Side-chain changes in an antibody Fv against a DUF7079 protein

The binder covered a surface of the DUF7079 domain-containing protein from Paraburkholderia where helices meet exposed loops, mixing hydrophobic and charged side chains. All structures and outcomes here were computed rather than measured, so every binding effect is a prediction.

Target sequence: MLKPDEVERRLPVWVALSELFLDTEFDEIACRYVAERLRCSGFGLQELEDILRDEVAPAFLPNLLVAGEWSGWSPEAVRDIVLGHLDKQSARARLPVILRREWRQRTMEPVARDWEKVKATLISSASS

Starting design: VH: QVQLVQSGAEVKKPGSSVKVSCEASGVTLSEDAISWVRQAPGQGLEWMGGIIPYYFITNYAQKFQGRVTITADGLTSTVYMELSRLRSEDTAVYFCARTKKPEKRGKDLDVIWGQGTMVTVSA VL: DIQMTQSPSSLSASVGDRVTITCRASQSGGIKANWYQQKPGKAPSLLIFSNSYLQSGVPSRFSGSGSGTDFTLTISSLQPEDFATYYCQQYFQFRWTFGQGTKVEIK

Here is the predicted structure of the unmutated complex.
């Protein structure tokens, strides 16, 4: 379970990454917006990807798969959604290694293209 | 035309378990969202849980956590709901429902229901 | 779990009446409501998706609205075939909750 100060540090990242899961088109404006918020987060690129894969995507993926929100979530809603997911995360951690690997890969598939765009934007702006 | 066909009616004793099947005709359900909803005689609709097999997503209503298990056969078009430690209050019609969101905004939500399975729990 | 409090639990109305059914979610933030009609012995039938999207084949006398935690189904002019039970349903993050239902009866 994350401590309160870790939640506060991660919350801006959770909010930014949740934009990948809105039931709407992810255009260049949205991409630049997300990348800028992540660049200011203090997390490295691998940490950001791990947060996306393990904390955000599992919590928000149903929004893309079924029927979902297209105007965004408040930071409070994002906090509640992610924390609710993390409370359930221990059950998935007991899966065999092969199933955990497959689960992690499949969870990212619906947003993989958009995430690559965000990463490319982060990399190109990191030197300035 | 997609149809969901559920297994037949069951009569069970208290303390036992029941496993109800839901099979799609002509398609697989692996990437679809499948819910289980029950309705006791004269009562309202009650969501029990659901599954999206391809994404390893399984959600259960808090009321049924620990008693319900929803699974899918990865090679077929069948989803299962198992309810354990049955009580007389579990007497109900159990429905499966497939939800598929529209490809474009402004299109219909595709919700297809199974015919229902009556489960009677009595001594 | 998000609770959906539906009211009234039943109502009596005449053909031609305007009927309003309400539903309130126990929390805000991303909550949308679907509305179902159910006749005895049948599975529910979807009328309204995502607060206000009328499904194909559903008469235009049915409408839905809502924001935040408050959602409304309106039947502008009740018809004989509309006597049924109506349910609101939230579906946030693939966790469904139904309201308790509203039985609409002929006066």
């Amino acid at each position: 379970m994350l401590k309160p100060d870790e939640v506060e540090r991660r919350l801006p990242v959770w909010v930014a990454l949740s934009e990948l899961f809105l039931d709407t088109e992810f255009d260049e404006i949205a991409c630049r917006y997300v990348a800028e918020r992540l660049r200011c987060s203090g997390f490295g690129l691998q940490e950001l990807e791990d947060i996306l894969r393990d904390e955000v995507a599992p919590a928000f993926l149903p929004n893309l798969l079924v029927a979902g929100e297209w105007s965004g979530w408040s930071p409070e809603a994002v906090r509640d959604i992610v924390l609710g997911h993390l409370d359930k995360q221990s059950a998935r951690a007991r899966l065999p290694v092969i199933l955990r690997r497959e689960w992690r890969q499949r969870t990212m598939e619906p947003v993989a293209r958009d995430w690559e765009k965000v990463k490319a934007t982060l990399i190109s702006s990191a030197s300035s | 035309q997609v149809q969901l066909v559920q297994s037949g009616a069951e009569v069970k004793k208290p303390g036992s378990s029941v496993k109800v099947s839901c099979e799609a005709s002509g398609v697989t359900l692996s990437e679809d969202a499948i819910s289980w909803v029950r309705q006791a005689p004269g009562q309202g609709l009650e969501w029990m849980g659901g599954i999206i097999p391809y994404y390893f997503i399984t959600n259960y209503a808090q009321k049924f956590q620990g008693r319900v298990t929803i699974t899918a056969d990865g090679l077929t078009s069948t989803v299962y709901m198992e309810l354990s430690r049955l009580r007389s209050e579990d007497t109900a019609v159990y429905f499966c429902a497939r939800t598929k969101k529209p490809e474009k905004r402004g299109k219909d939500l595709d919700v297809i229901w199974g015919q229902g399975t009556m489960v009677t729990v009595s001594a | 779990d998000i609770q959906m409090t539906q009211s009234p639990s039943s109502l009596s109305a005449s053909v031609g009446d305007r009927v309003t059914i309400t539903c309130r979610a126990s929390q805000s933030g991303g909550i949308k409501a679907n509305w179902y009609q159910q006749k005895p012995g049948k599975a529910p039938s979807l009328l309204i998706f995502s607060n206000s999207y009328l499904q194909s084949g559903v008469p235009s006398r049915f409408s839905g609205s809502g924001s935040g935690t408050d959602f409304t189904l309106t039947i502008s002019s009740l018809q004989p075939e509309d006597f049924a039970t109506y349910y609101c349903q939230q579906y946030f993050q693939f966790r469904w909750t139904f309201g308790q239902g509203t039985k609409v009866e002929i006066k």

HC and LC mark the binder's heavy and light chains, and unmarked residues belong to the target. Numbering is sequential along each chain.

1. HC p.Tyr54Met, HC p.Leu109Phe and LC p.Gly29Ser together were predicted to bind far more weakly. In CDR-H2, HC Tyr54 had lain against Arg106 and Glu109, hydrogen-bonding to both; the other two positions only grazed the target. Losing the ring and hydroxyl was a plausible cause, but the variant could not be placed reliably.

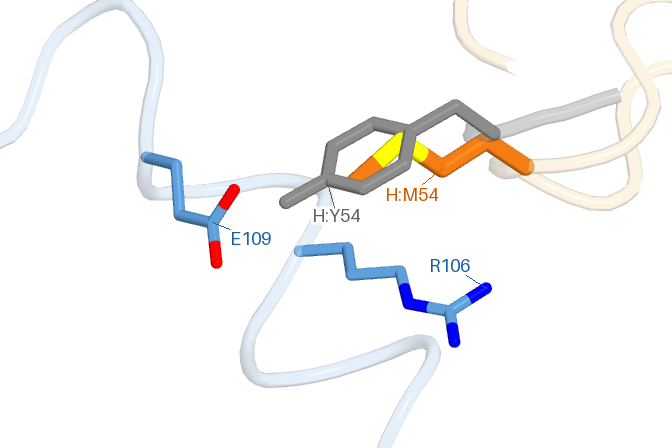
HC p.Tyr54Met by Arg106 and Glu109, with the old side chain gray, the new one orange and target residues blue. Each close-up shows one of several predicted models, with close polar atoms joined by dashes; a bond that most other predictions lack is treated as absent in the text.

2. With HC p.Ile52Tyr, HC p.Ile57Phe, LC p.Gly29Ala and LC p.Tyr53Asp, computed binding went down. HC Tyr52 kept the contact with Leu65, HC Phe57 settled on Pro62 and LC Ala29 on Ala77, while LC Asp53 brushed Trp70. LC Phe94 lost Val66, but other contacts formed, leaving the decline unexplained.

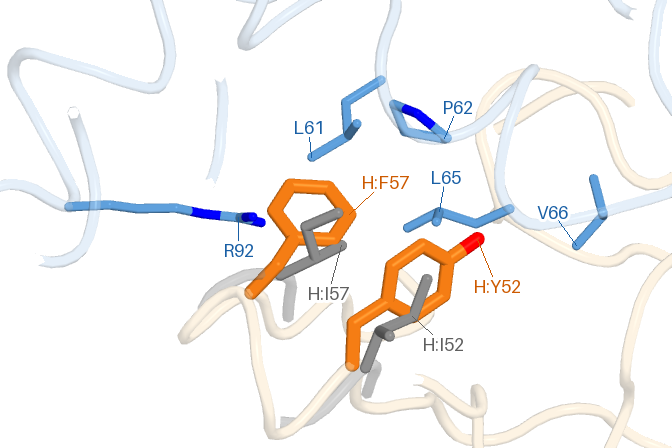
HC p.Ile57Phe and p.Ile52Tyr with Leu61, Pro62, Leu65 and Val66.

3. HC p.Tyr54Asn alone was strongly disfavored by the calculation. No dependable pose emerged. Asparagine can hydrogen-bond but is short and lacks a ring, suggesting that tyrosine's reach and broad face against Arg106 and Glu109 mattered.

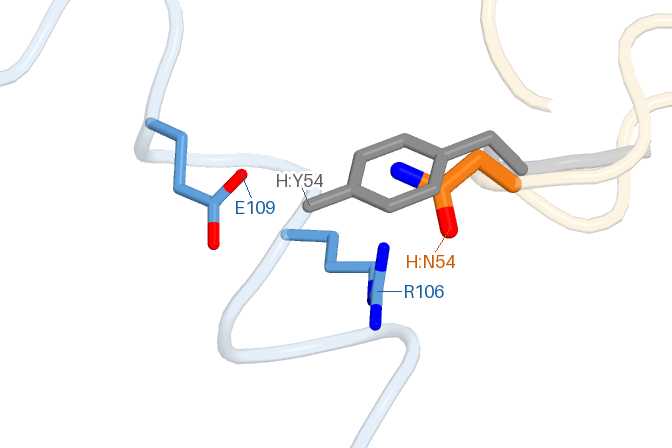
HC p.Tyr54Asn beside Arg106 and Glu109.

4. The combination of HC p.Ile52Pro, HC p.Tyr55Leu and LC p.Phe94Gln underperformed badly in silico. HC Ile52 had touched Leu65, HC Tyr55 had spanned Leu61, Leu65, Arg106 and Pro110, and LC Phe94 had rested on Val66. The new pose was uncertain; reduced hydrophobic cover or a proline-distorted loop could have been responsible.

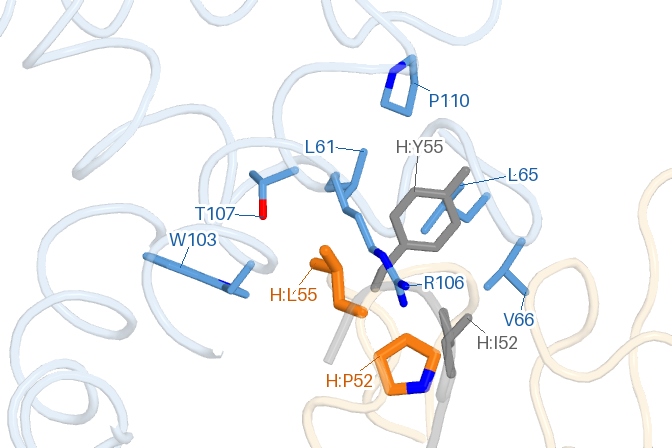
HC p.Tyr55Leu and p.Ile52Pro, laid onto the earlier pose, with Leu61, Leu65, Arg106 and Pro110.

5. HC p.Ile52Leu, HC p.Arg105Tyr, HC p.Leu109Val and LC p.Gln93Asn were predicted to bind more tightly, and became the working design. In CDR-H3, HC Tyr105 lay along Asp23, Thr24 and Glu25, whereas the arginine had touched Trp70. HC Leu52 shifted from Leu65 to Pro62, LC Asn93 firmed up a contact with Ile81, and HC Val109 made no lasting contact. Covering the acidic loop may have helped, though no change was isolated.

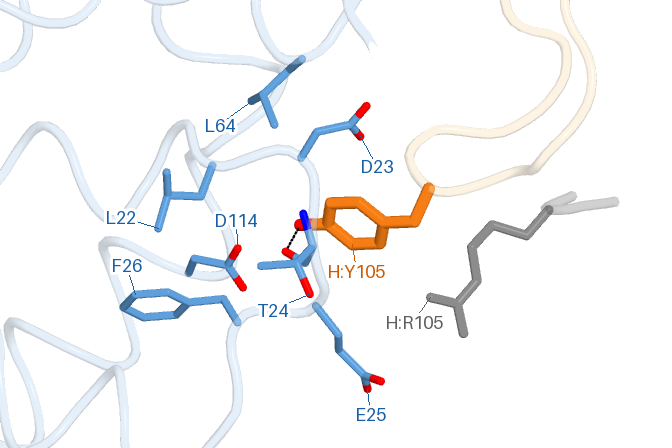
HC p.Arg105Tyr by Asp23, Thr24 and Glu25, with the old binder laid onto the new pose.

6. Computed binding fell sharply with HC p.Tyr54Asn, HC p.Ile57Met, LC p.Gly29Ala and LC p.Tyr91Thr. HC Asn54 held Arg106 but not Glu109, consistent with its shorter reach. LC Thr91 gave up the tyrosine's packing on Val66 and Ala67 and its bond to the Pro62 backbone. HC Met57 moved from Leu61 to Pro62, and LC Ala29 skimmed Ala77.

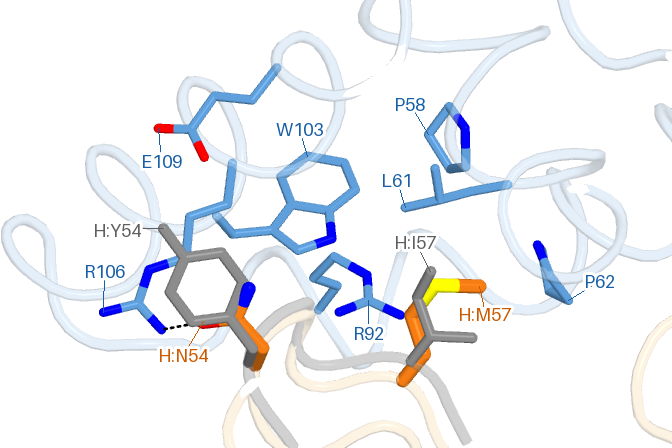
HC p.Ile57Met and p.Tyr54Asn with Leu61, Pro62, Arg106 and Glu109.

7. HC p.Ala33Phe was computed to be unfavorable. This CDR-H1 alanine had grazed Val66; phenylalanine found no stable partner, and HC Ile57 lost Leu61. The ring was probably too bulky for the site.

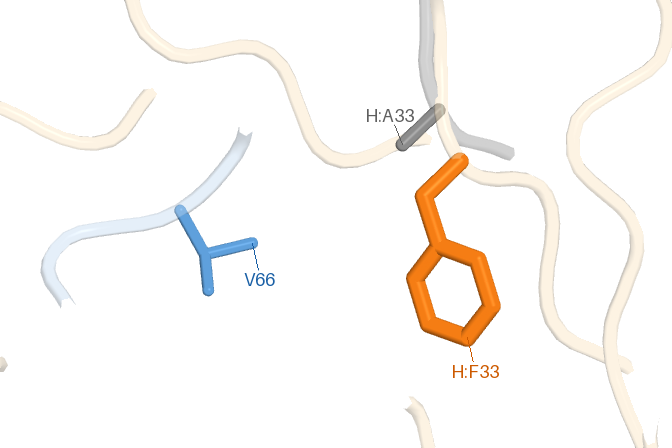
HC p.Ala33Phe near Val66.

8. HC p.Glu31Arg, p.Lys107Arg and p.Val109Met together underperformed in silico. None of the old residues had engaged the target steadily. HC Arg107 now reached Trp70 and the Asp23 backbone, HC Met109 met Ala67, and HC Arg31 brushed Glu109. These added contacts did not explain the result.

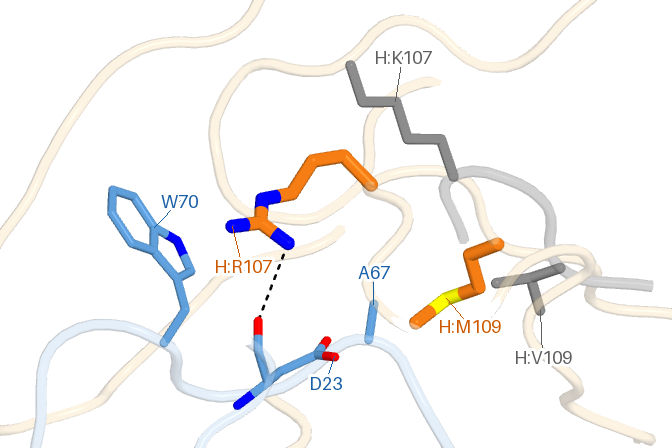
HC p.Lys107Arg and p.Val109Met with Asp23, Ala67 and Trp70.

9. The calculation heavily disfavored HC p.Asn59Glu, p.Lys101Arg and p.Lys104Tyr as a set. HC Asn59 had hydrogen-bonded to Lys88, HC Lys101 had paired with Asp23 while lying across Leu65 and Val66, and HC Lys104 had been peripheral. With no trustworthy model of the complex, the cause remained open.

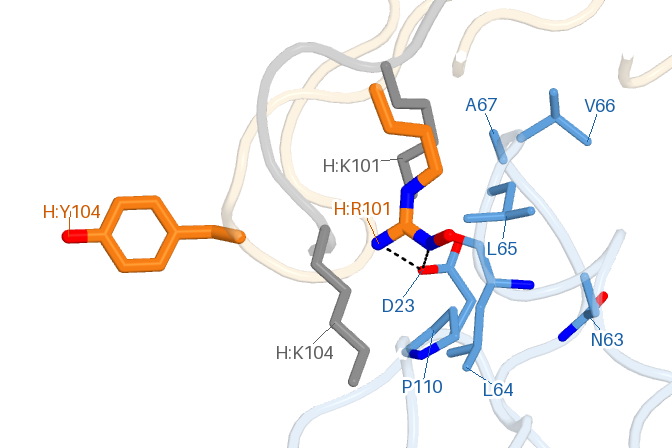
HC p.Lys101Arg and p.Lys104Tyr with Asp23, Leu65, Val66 and Pro110.

10. LC p.Gly30Ser left computed binding about the same, and was not kept. Glycine had skirted Glu69, while serine bonded to the Gly72 backbone. An exposed hydrogen bond may merely replace one with water.

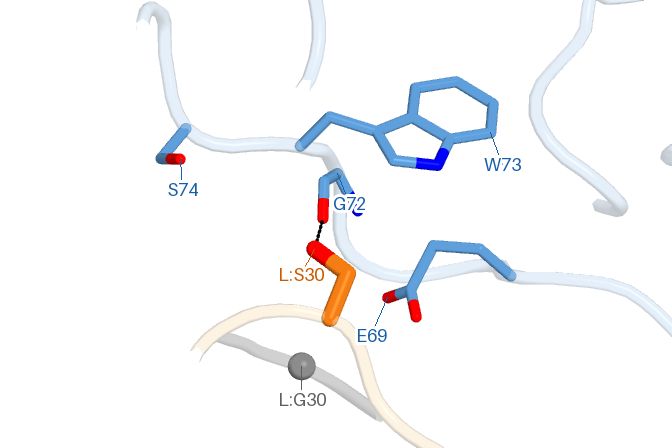
LC p.Gly30Ser near Glu69 and Gly72, with the old binder laid onto the new pose.

11. HC p.Lys101Asn was predicted to bind much more weakly. Asparagine hydrogen-bonded to Asp23 and stayed on Leu65, but the salt bridge and Val66 packing disappeared, and HC Tyr105 lost Asp23. Lysine apparently served twice, with a charged tip for the acid and a slender hydrocarbon stem for the hydrophobic loop.

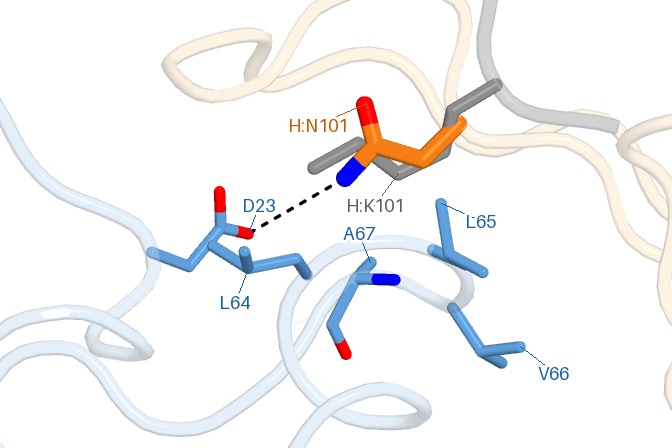
HC p.Lys101Asn with Asp23, Leu65 and Val66.

12. Computed binding went up with HC p.Ala33Ile, p.Thr58Leu and p.Lys107Arg, and all were carried forward. HC Ile33 reached Leu65, perhaps fitting where phenylalanine had not. HC Arg107, unlike the lysine, engaged Asp23 through a salt bridge and a bond to its backbone, and lay against Trp70. These gains may have outweighed HC Leu58's loss of the threonine's bonds to Lys88 and Arg92.

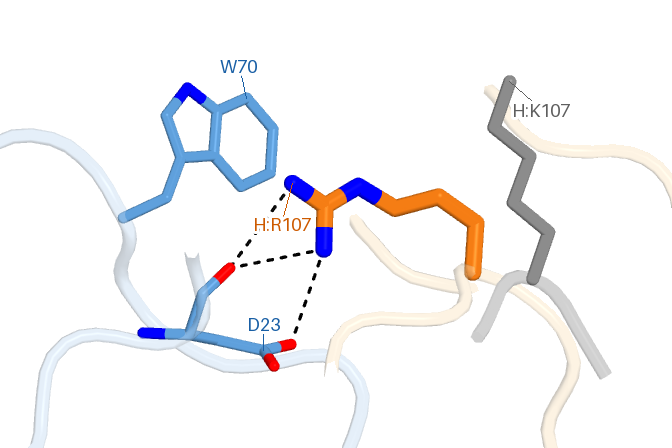
HC p.Lys107Arg with Asp23 and Trp70.

13. HC p.Tyr54Gly, HC p.Thr99Ser, HC p.Tyr105Trp and LC p.Phe94Leu were computed to be highly unfavorable. Glycine removed the side chain facing Arg106 and Glu109, a likely liability. HC Tyr105 had covered the Asp23 loop, LC Phe94 had sat on Pro62, and HC Thr99 had grazed Leu65 and Val66. The modeling gave no clear pose for judging their replacements.

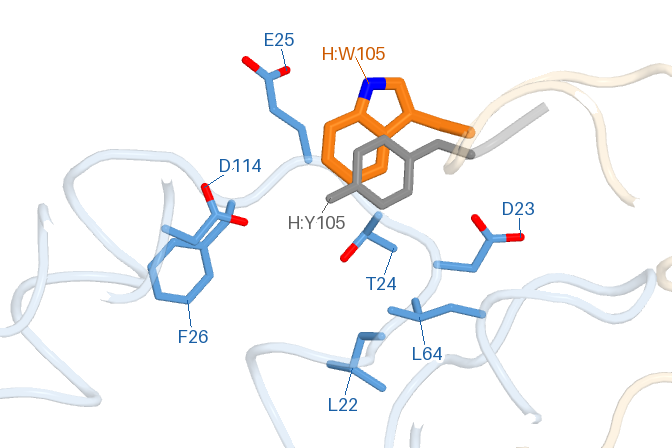
HC p.Tyr105Trp with Asp23, Thr24 and Glu25.

14. HC p.Val109Met alone outperformed the working design in silico and was adopted. Valine had touched only Ala67, whereas methionine covered Val66 too. Its longer, flexible side chain seemed to suit this hydrophobic patch, although it had not rescued the combination in trial 8.

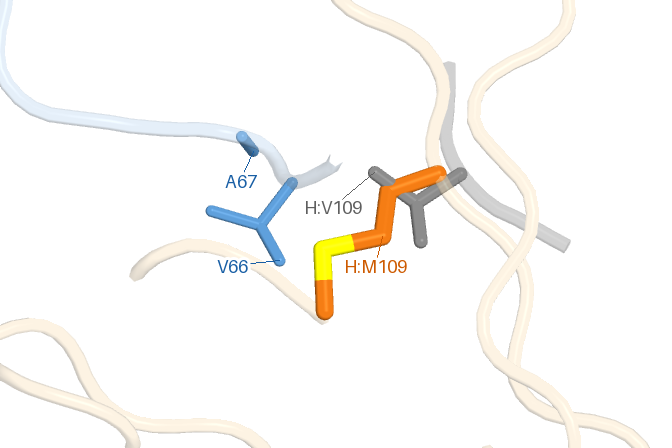
HC p.Val109Met with Val66 and Ala67.

15. HC p.Tyr54Leu, p.Tyr55Met and p.Phe56Leu sent computed binding steeply down. HC Leu54 kept packing on Arg106 but lost Glu109 and the hydrogen bonds. HC Met55 retained most neighbors and added Trp103 but lost Pro110, while HC Leu56 left Trp103 and only brushed Arg92 and Leu95. Aliphatic chains seemed poor substitutes for this row of rings.

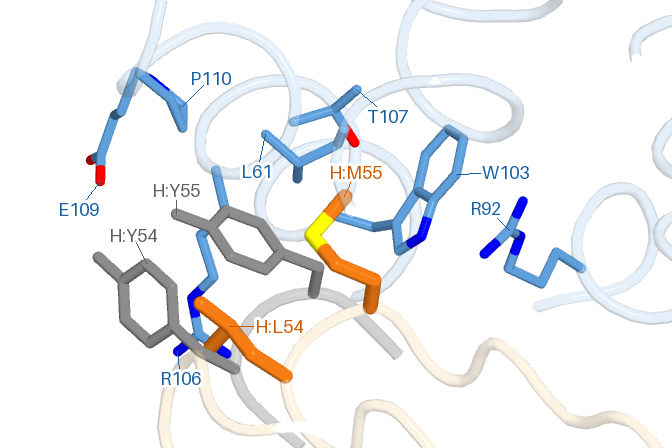
HC p.Tyr55Met and p.Tyr54Leu with Leu61, Trp103, Arg106, Glu109 and Pro110.

16. The calculation favored HC p.Glu31Arg, p.Leu52Ile and p.Asp108Ser, which entered the working design. HC Arg31 still just grazed Leu65, HC Ile52 kept Pro62 and Leu65, and HC Ser108 came lightly against Val66 and Ala67. Elsewhere, LC Lys32 gained a salt bridge with Glu69 and HC Tyr55 a backbone bond to Trp103. Removing two acids near acidic target residues may have helped, but the direct contacts explained little.

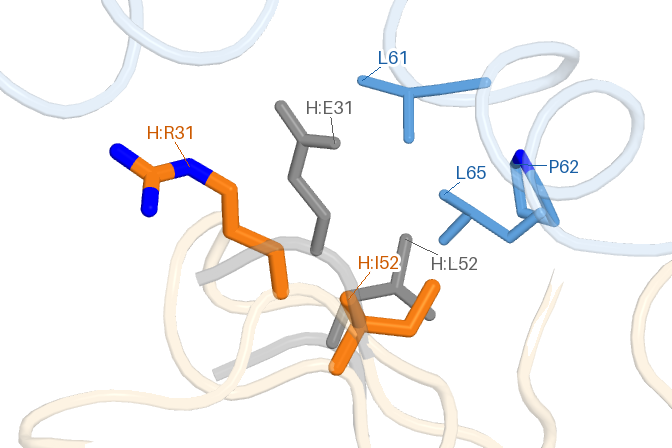
HC p.Leu52Ile and p.Glu31Arg with Leu61, Pro62 and Leu65.

17. HC p.Tyr54Trp, HC p.Leu58Val and LC p.Tyr91Val were predicted to bind far more weakly. HC Trp54 preserved the hydrogen bonds but no longer packed on Glu109, and HC Val58 kept a backbone bond to Lys88 that leucine had been making. LC Val91 lost all the tyrosine's contacts with Val66 and Ala67. Either tyrosine replacement could have accounted for the drop.

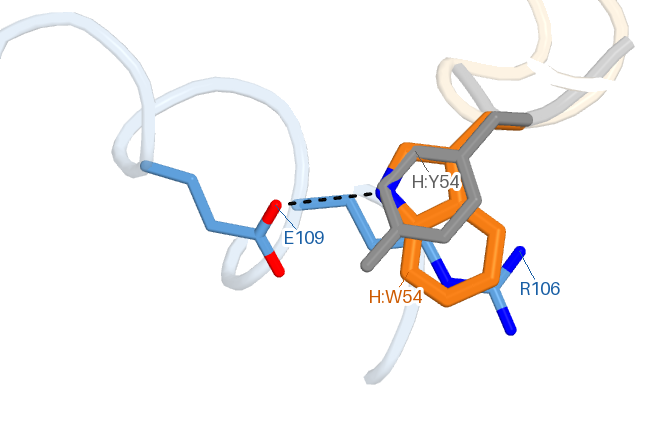
HC p.Tyr54Trp beside Arg106 and Glu109.

The best design came from trial 16. It was predicted to bind far more tightly than the start, with a confidently modeled interface.

Final design: VH: QVQLVQSGAEVKKPGSSVKVSCEASGVTLSRDIISWVRQAPGQGLEWMGGIIPYYFILNYAQKFQGRVTITADGLTSTVYMELSRLRSEDTAVYFCARTKKPEKYGRSMDVIWGQGTMVTVSA VL: DIQMTQSPSSLSASVGDRVTITCRASQSGGIKANWYQQKPGKAPSLLIFSNSYLQSGVPSRFSGSGSGTDFTLTISSLQPEDFATYYCQQYFNFRWTFGQGTKVEIK

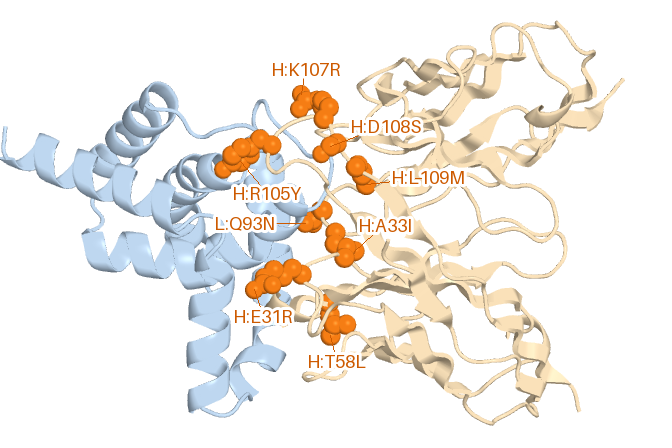
The final complex, with the target pale blue, the binder pale orange and side chains that differ from the start as orange spheres.

The predictions favored an aromatic CDR-H2, with HC Tyr54 against Arg106 and Glu109, HC Tyr55 across Leu61 and Pro110, and HC Phe56 on Trp103. Around Leu65, Val66 and Ala67, they favored hydrophobic cover from HC Ile33, HC Ile52, HC Met109 and LC Tyr91. The Asp23 loop was best served by the long, positive HC Lys101, with HC Tyr105 alongside and HC Arg107 on nearby Trp70.

Single changes supported only HC Tyr54, HC Lys101 and HC Met109; the other preferences rested on combinations and contacts. The calculations argued against replacing HC Tyr54, shortening and neutralizing HC Lys101, placing phenylalanine at HC position 33 and, less directly, shrinking LC Tyr91. Extra contacts alone did not reliably improve predicted binding.